An arginine on a strand, neighboured by an isoleucine, marks this site on a Microvirus nonstructural protein: a charge beside a greasy surface.

Target: MNIKVYAIRDICTGYMTPTFEINDAVAIRNFEHAVTSVDSVLRSHASDFDLFRIGQYDSDTGRMMPVEMPILLRSGKDVLLDA

Starting antibody Fv: VH: DVQLQESGPSLVKPSQTLSLTCSVTGDSIRNNGWSWIRKFPGNRLEYMGYVESKELTEYNPSLKSRISITRDTSKNQYYLDLNSVTTEDTATYYCANYNGEYWGQGTLVTVSA VL: DIVLTQSPATLSVTPGNSVSLSCRASQSLIVALHWYQQKSHESPRLLIKFIKTRESGIPSRFSGSGSGTDFTLSINSVETEDFGMYFCQQSYDDPYTFGGGTKLEIK

Predicted structure:
């Protein structure tokens, strides 16, 4: 079973601690919520943050399988423009 | 500006391997996931699969024993190999990045004796 | 595989009128539903990603809505350049799948 691995990139400080989600849809929804939530520091600087997929994790073998380069999934700037 | 161009044969005989190349300009293929999609007569689209790295490929299960998608980062190209083709593999084949932002023009491949 | 059912199969409209195209999924997609346009002799063109986000360069007359399993592409004031095929596509689970398409044609 392949679980996908994601990280939010802060333009100022780099990639934050990665997270594991079942698919891109869940990761994107959670990111969109984070950048629009009144309780989130990400909201006040949403244009500094982007969501990337960085690899997969095989839960049957315990192997991590990175992408070669992080793949942009959703821009915090675009989430703000949609809101 | 990213551009994609398919190349390969337009006619393939049954039981042979269909091999196509997608040439990418305007960005390194290392920076994206890359897919093959085909359109059958009758306007049915099929997502064949994608590649993101040597170990990260996803193939449509309907094709899993016949399909290979690979890439060559030094040439900035990626490839489709579809083994053991039949006339039912006649379609227009498109290369695209994984989420459909960029597409090639498509190439019609006919499988015929 | 996730099945996407598009209706109607064909939609005839006079330019200037508005239309809605339906896509129904066999399971919840959360946000992973996208819309493509394909005109004759052209490649598919991404219109709307993640239910409602217009791709860069897409006119504002195109909009997407819906949630869960029921999704809609709306075209306000259809223009002559809008005629062609429209496909929904899901990226919730592998393999990614397309709907059967809706043909938008001049009345």
């Amino acid at each position: 079973m392949n679980i996908k691995v994601y990280a939010i990139r802060d333009i100022c400080t780099g990639y934050m601690t990665p997270t594991f989600e079942i698919n891109d849809a869940v990761a994107i929804r959670n990111f969109e919520h984070a950048v629009t939530s009144v309780d989130s520091v990400l909201r006040s600087h949403a244009s500094d943050f982007d969501l990337f997929r960085i690899g997969q994790y095989d839960s049957d073998t315990g192997r991590m399988m990175p992408v070669e380069m992080p793949i942009l999934l959703r821009s915090g700037k675009d989430v703000l423009l949609d809101a | 500006d990213v551009q994609l161009q398919e190349s390969g044969p337009s006619l393939v005989k049954p039981s042979q391997t269909l091999s196509l190349t997608c040439s990418v300009t305007g960005d390194s293929i290392r920076n994206n996931g890359w897919s093959w999609i085909r359109k059958f007569p009758g306007n049915r689209l099929e997502y064949m699969g994608y590649v993101e790295s040597k170990e990260l490929t996803e193939y449509n299960p309907s094709l899993k024993s016949r399909i290979s998608i690979t890439r060559d980062t030094s040439k900035n190209q990626y490839y489709l190999d579809l083994n053991s083709v039949t006339t039912e593999d006649t379609a227009t084949y498109y290369c695209a990045n994984y989420n459909g932002e960029y597409w090639g023009q498509g190439t019609l491949v006919t499988v015929s004796a | 595989d996730i099945v996407l059912t598009q209706s109607p199969a064909t939609l005839s409209v006079t330019p200037g009128n508005s239309v809605s195209l339906s896509c129904r999924a066999s399971q919840s997609l959360i946000v992973a539903l996208h819309w493509y346009q394909q005109k004759s002799h052209e490649s598919p063109r991404l219109l709307i990603k993640f239910i409602k986000t217009r791709e860069s360069g897409i006119p504002s007359r195109f909009s997407g809505s819906g949630s869960g399993t029921d999704f809609t592409l709306s075209i306000n004031s259809v223009e002559t350049e809008d005629f062609g095929m429209y496909f929904c596509q899901q990226s919730y689970d592998d393999p990614y799948t397309f709907g059967g398409g809706t043909k938008l044609e001049i009345k």

All structures and effects here are computed predictions and may not reflect real binding. H: and L: mark the binder's heavy and light chains, each numbered sequentially; unprefixed residues are the target's. Each variant is built on, and compared with, the best design so far.

## Variant 1

Would H:N32L with H:E52D bind better or worse?

Result: Far worse, by prediction. In CDR-H2, H:Glu52 forms a salt bridge with Arg53 and packs against Ile71, which H:Asn32 only grazes. The variant has no reliable pose. Shorter aspartate may cover this surface poorly, but neither swap is isolated.

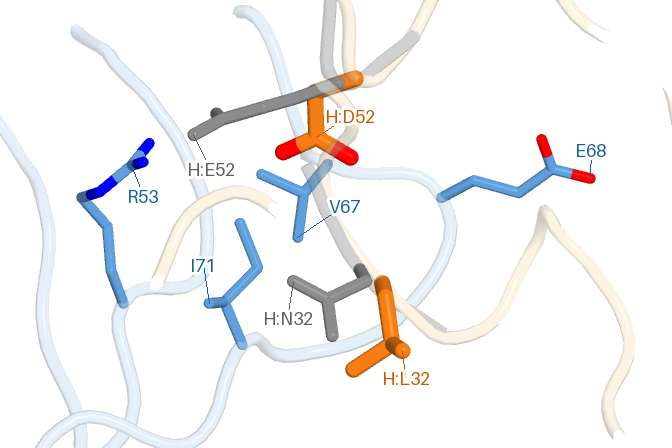
H:E52D and H:N32L near Arg53 and Ile71, with old side chains gray, new ones orange and target residues blue. Here and below, any dashes link polar atoms that lie close in one sampled model; the description keeps to bonds found in a majority of the models.

## Variant 2

Is H:Y98V with L:Y96S predicted to bind more tightly?

Result: No, essentially unchanged. In CDR-H3, valine gives up tyrosine's packing on Ile71 and Leu73, while L:Ser96 loses a faint touch on Asp24. New CDR-H2 hydrogen bonds to the backbone of Pro66 and Glu68 may compensate. The starting design stays.

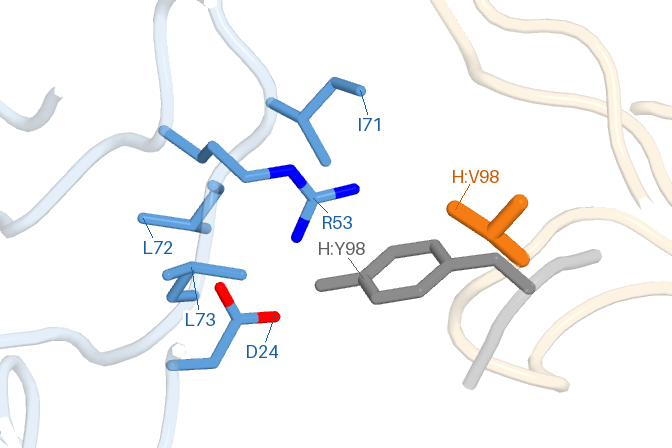
H:Y98V near Ile71 and Leu73.

## Variant 3

Any predicted binding penalty from H:R30N with L:I30Y?

Result: None, and no bonus either. H:Asn30 still rests against Glu68 but cannot form arginine's salt bridge, which seems dispensable here. In CDR-L1, tyrosine lies against Arg29 as isoleucine does. Neither swap is kept.

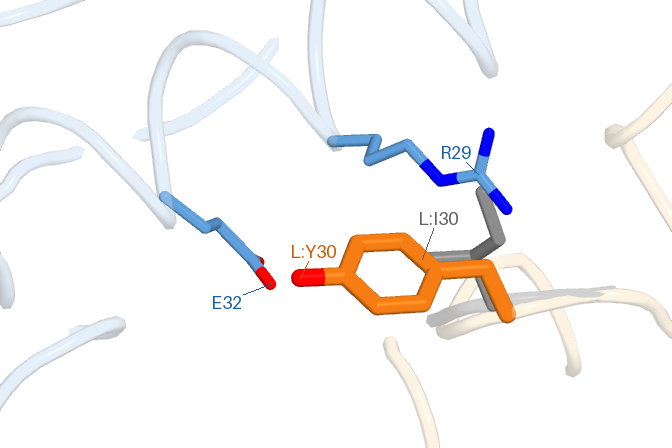
L:I30Y near Arg29 and Glu32, with the old binder laid onto the new pose.

## Variant 4

Does H:N31Y with L:Y92V help or hurt predicted binding?

Result: It helps. In CDR-H1, tyrosine packs on the loop residue Met69, which asparagine hardly reaches; aromatic rings generally suit methionine. In CDR-L3, valine drops the Asn23 contacts but keeps Ala25, and the smaller side chain may be what lets L:Ile30 and L:Ala32 settle there too. Both swaps carry forward.

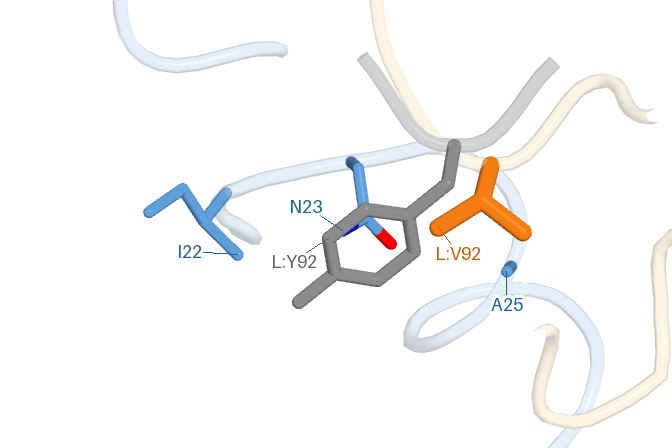
L:Y92V near Asn23 and Ala25.

## Variant 5

In what direction, if any, would H:Y31W with H:E52D move predicted binding?

Result: Sharply downward. No dependable pose shows whether tryptophan covers Met69 or aspartate reaches Arg53. H:E52D has now accompanied this outcome with different partners, making it the likelier cause.

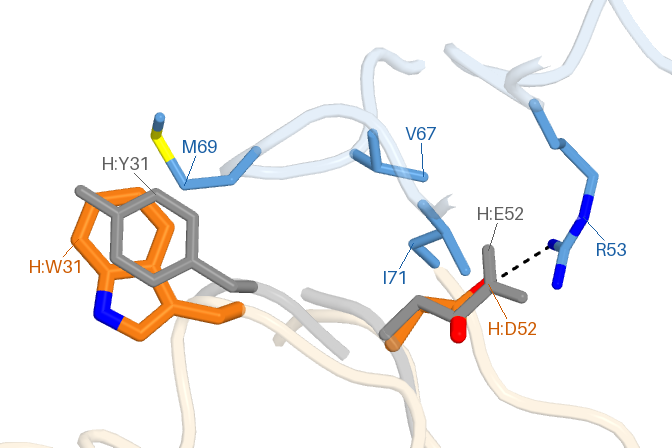
H:E52D and H:Y31W near Arg53, Met69 and Ile71.

## Variant 6

Would H:Y98M with L:T53I be a stronger or weaker candidate?

Result: Much weaker, the model suggests, and its placement is uncertain. In CDR-L2, L:Thr53 hydrogen-bonds to Arg74 and Asp82, which an isoleucine side chain cannot do. H:Tyr98 packs on Ile71 and Leu73, but its earlier replacement was tolerated, so suspicion leans toward L:T53I.

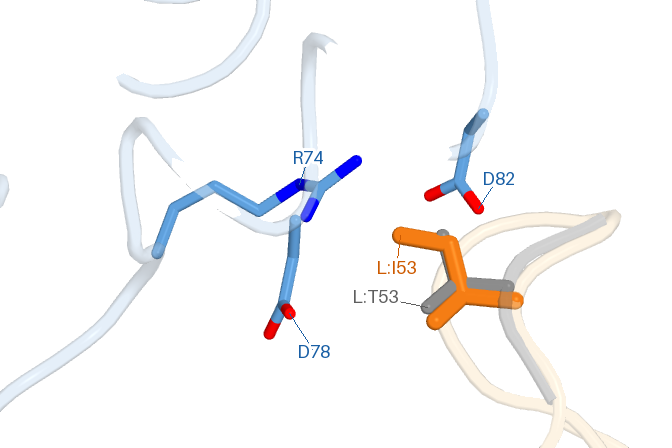
L:T53I near Arg74, Asp78 and Asp82.

## Variant 7

Would H:Y31R with L:T53Y bind better or worse?

Result: Worse, by prediction. Arginine still lies on Met69, but L:Tyr53 loses threonine's hydrogen bonds and only brushes Glu32. The L:Lys49 salt bridge to Asp78 also goes. This polar patch may need a small hydroxyl side chain.

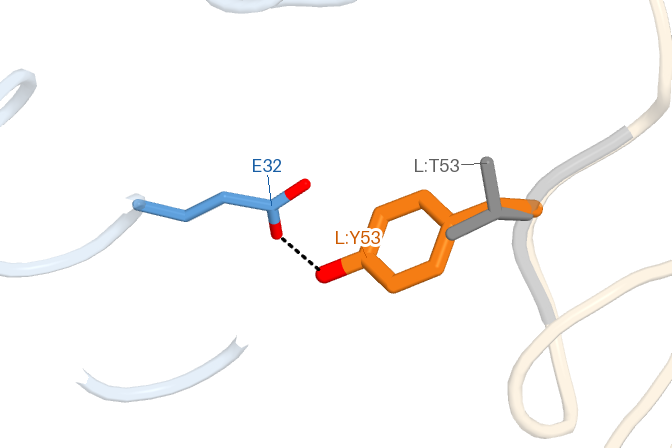
L:T53Y near Glu32, with the old binder laid onto the new pose.

## Variant 8

Is H:Y31H with H:G33N predicted to bind more tightly?

Result: No, more weakly. Histidine keeps the Met69 contact, and H:Asn33, like glycine, adds little. However, H:Glu52 slips off Ile71 and H:Tyr98 off Leu73, perhaps because a side chain at H:33 crowds them.

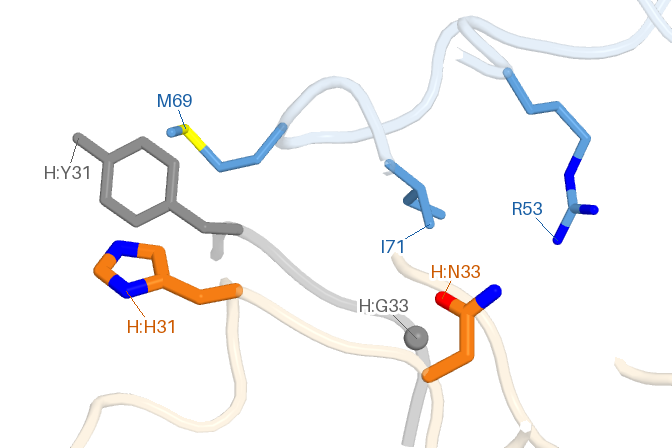
H:Y31H and H:G33N near Arg53, Met69 and Ile71.

## Variant 9

Any predicted binding penalty from H:E55K with L:V92Y?

Result: Yes, a penalty. In CDR-H2, lysine replaces a salt bridge to Arg63 with a like charge, probably repelling it. The restored L:Tyr92 regains Asn23, but L:Ile30 and L:Ala32 leave Ala25. Either change could be costly.

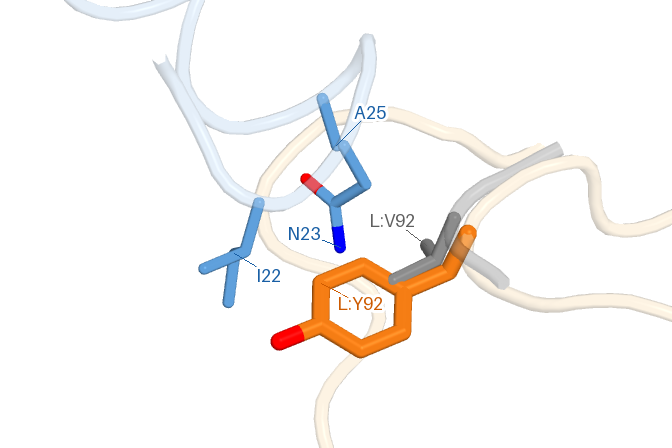
L:V92Y near Asn23 and Ala25.

## Variant 10

Does H:R30G with L:I30L help or hurt predicted binding?

Result: It hurts. Glycine has no side chain to lay against Glu68, as both arginine and asparagine do, and may loosen CDR-H1. Leucine keeps Ala25 and Arg29 and adds Val26, so the glycine looks more suspect.

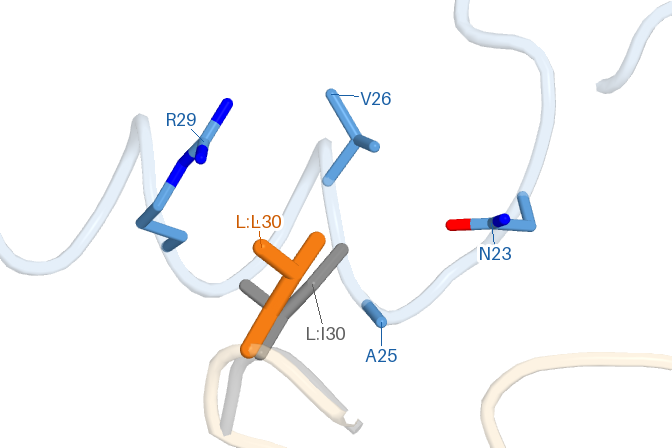
L:I30L near Ala25, Val26 and Arg29.

## Variant 11

In what direction, if any, would H:E52P with L:K52L move predicted binding?

Result: Steeply downward, with no settled pose. Proline may distort CDR-H2 where glutamate meets Arg53, Val67 and Ile71. Leucine also removes a positive charge resting against Asp82, so the cause is unresolved.

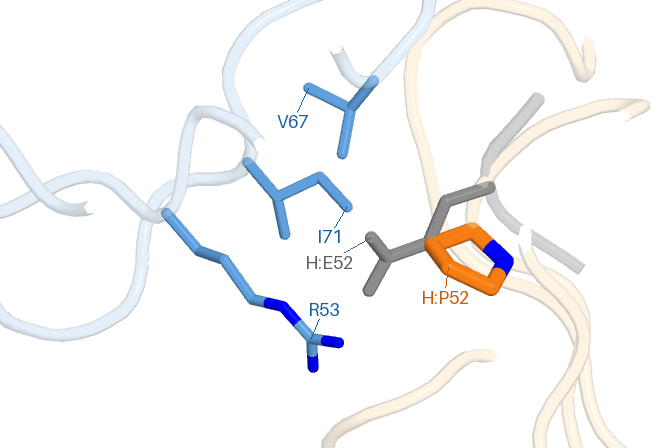
H:E52P near Arg53, Val67 and Ile71.

## Variant 12

Would H:Y31L with H:L56V be a stronger or weaker candidate?

Result: Weaker, the model suggests. H:Leu31 still meets Met69, though without a ring. In CDR-H2, the shorter H:Val56 holds Met65 and Val67 but loses Gln56. Thinner packing at either spot could explain the drop.

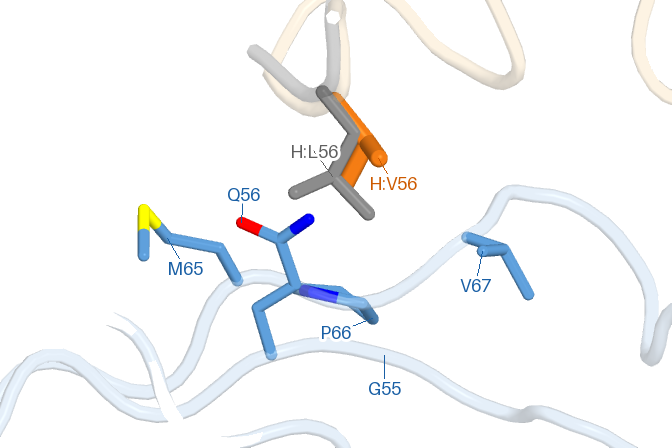
H:L56V near Gln56, Met65 and Val67.

## Variant 13

Would H:Y31L with H:L56M bind better or worse?

Result: Worse, by prediction. H:Met56 trades Met65 for Gly55, and H:Glu52 loses its packing on Val67 and Ile71. H:Leu31 again touches Met69; being shared with the previous variant, it could underlie both declines.

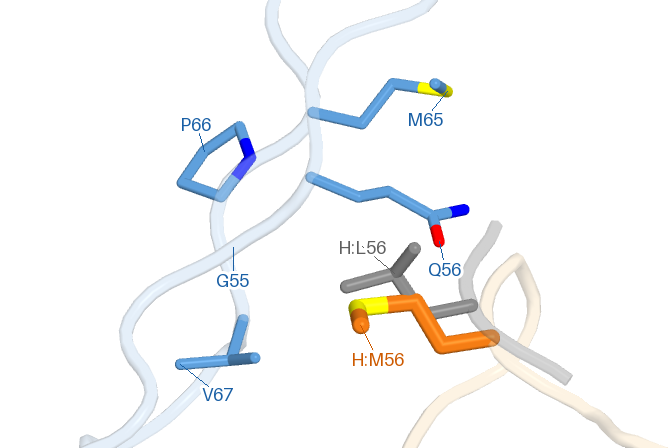
H:L56M near Gly55, Gln56, Met65 and Val67.

## Variant 14

Is H:E52L with L:F50W predicted to bind more tightly?

Result: Yes, far more tightly. Leucine gives up the salt bridge and packs on Arg53 and Ile71, perhaps covering their nonpolar parts without the cost of burying a charge. In CDR-L2, tryptophan meets Ile28 and Arg74 as phenylalanine does, with a broader ring. H:Asn99 gains a hydrogen bond to the Leu72 backbone. The swaps share the credit, and both carry forward.

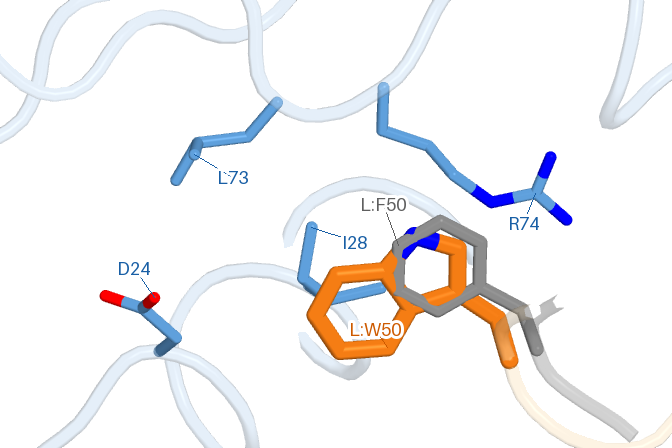
L:F50W near Ile28 and Arg74.

## Variant 15

Any predicted binding penalty from H:Y50W with L:S91G?

Result: Yes, a penalty. H:50 shifts from skimming Lys4 to skimming Arg53, and L:91 loses a marginal touch on Asp24. The effect is probably indirect, since H:Arg30 loses its Glu68 salt bridge and L:Val92 leaves Ala25.

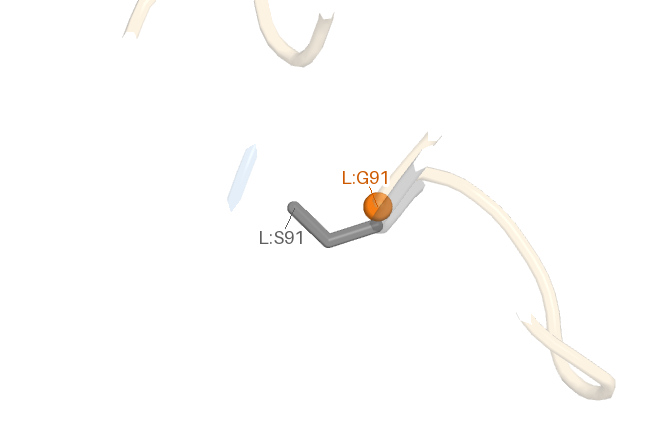
L:S91G, with no target residue close enough to be drawn.

## Variant 16

Does H:Y31K with H:E58R help or hurt predicted binding?

Result: It hurts greatly, leaving no trustworthy pose. Lysine replaces the ring on Met69, and arginine reverses a charge that barely reaches Gln56. Added positive charge may sit badly near Arg53 and Arg63, though the contacts cannot confirm this.

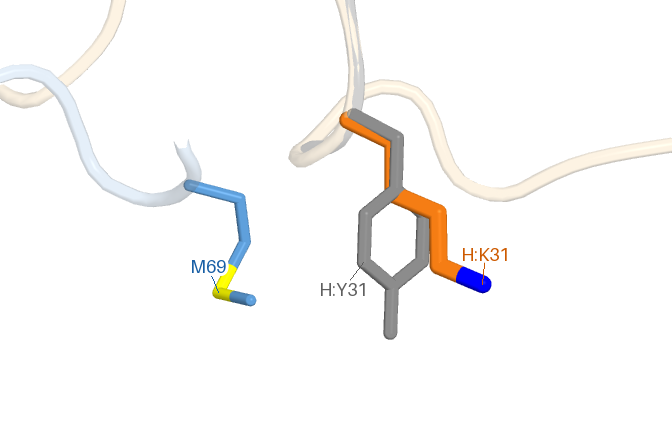
H:Y31K near Met69, with the variant laid onto the earlier design's pose.

## What this target wants

The best design overall is variant 14, carrying H:N31Y, H:E52L, L:F50W and L:Y92V. It has a confidently modelled interface and is predicted to bind far better than the start.

Final design: VH: DVQLQESGPSLVKPSQTLSLTCSVTGDSIRYNGWSWIRKFPGNRLEYMGYVLSKELTEYNPSLKSRISITRDTSKNQYYLDLNSVTTEDTATYYCANYNGEYWGQGTLVTVSA VL: DIVLTQSPATLSVTPGNSVSLSCRASQSLIVALHWYQQKSHESPRLLIKWIKTRESGIPSRFSGSGSGTDFTLSINSVETEDFGMYFCQQSVDDPYTFGGGTKLEIK

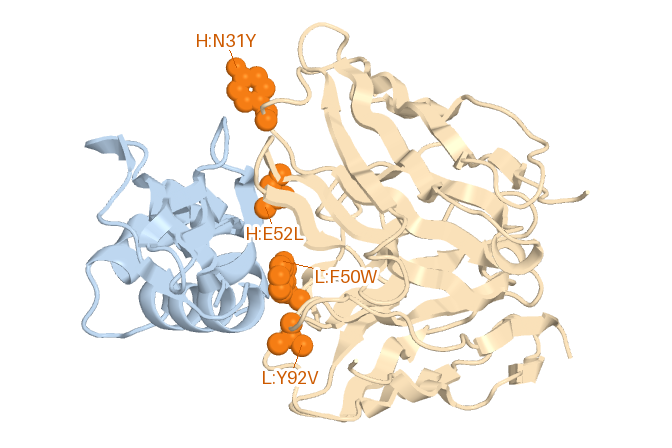
The final complex, with the target pale blue, the binder pale orange and side chains that differ from the start as orange spheres.

Swaps always came in pairs, so single-position preferences are inferences. On the heavy chain, the predictions favor tyrosine at H:31 against Met69, leucine at H:52 across Arg53 and Ile71, and leucine at H:56 by Gln56 and Met65. Opposite charges line the edges: H:Glu55 with Arg63, and H:Arg30 and the framework's H:Arg71 with Glu68.

On the light chain, they favor compact nonpolar residues at L:30–32 and L:92 around the Ala25 helix, tryptophan at L:50 against Ile28 and Arg74, and threonine at L:53 to hydrogen-bond with Arg74 and Asp82.

They disfavor aspartate or proline at H:52, bulky replacements at L:53, positive charge at H:55 or H:58, glycine at H:30, and giving up H:Tyr31 or H:Gly33. Even facing an arginine, nonpolar packing may serve better than a salt bridge.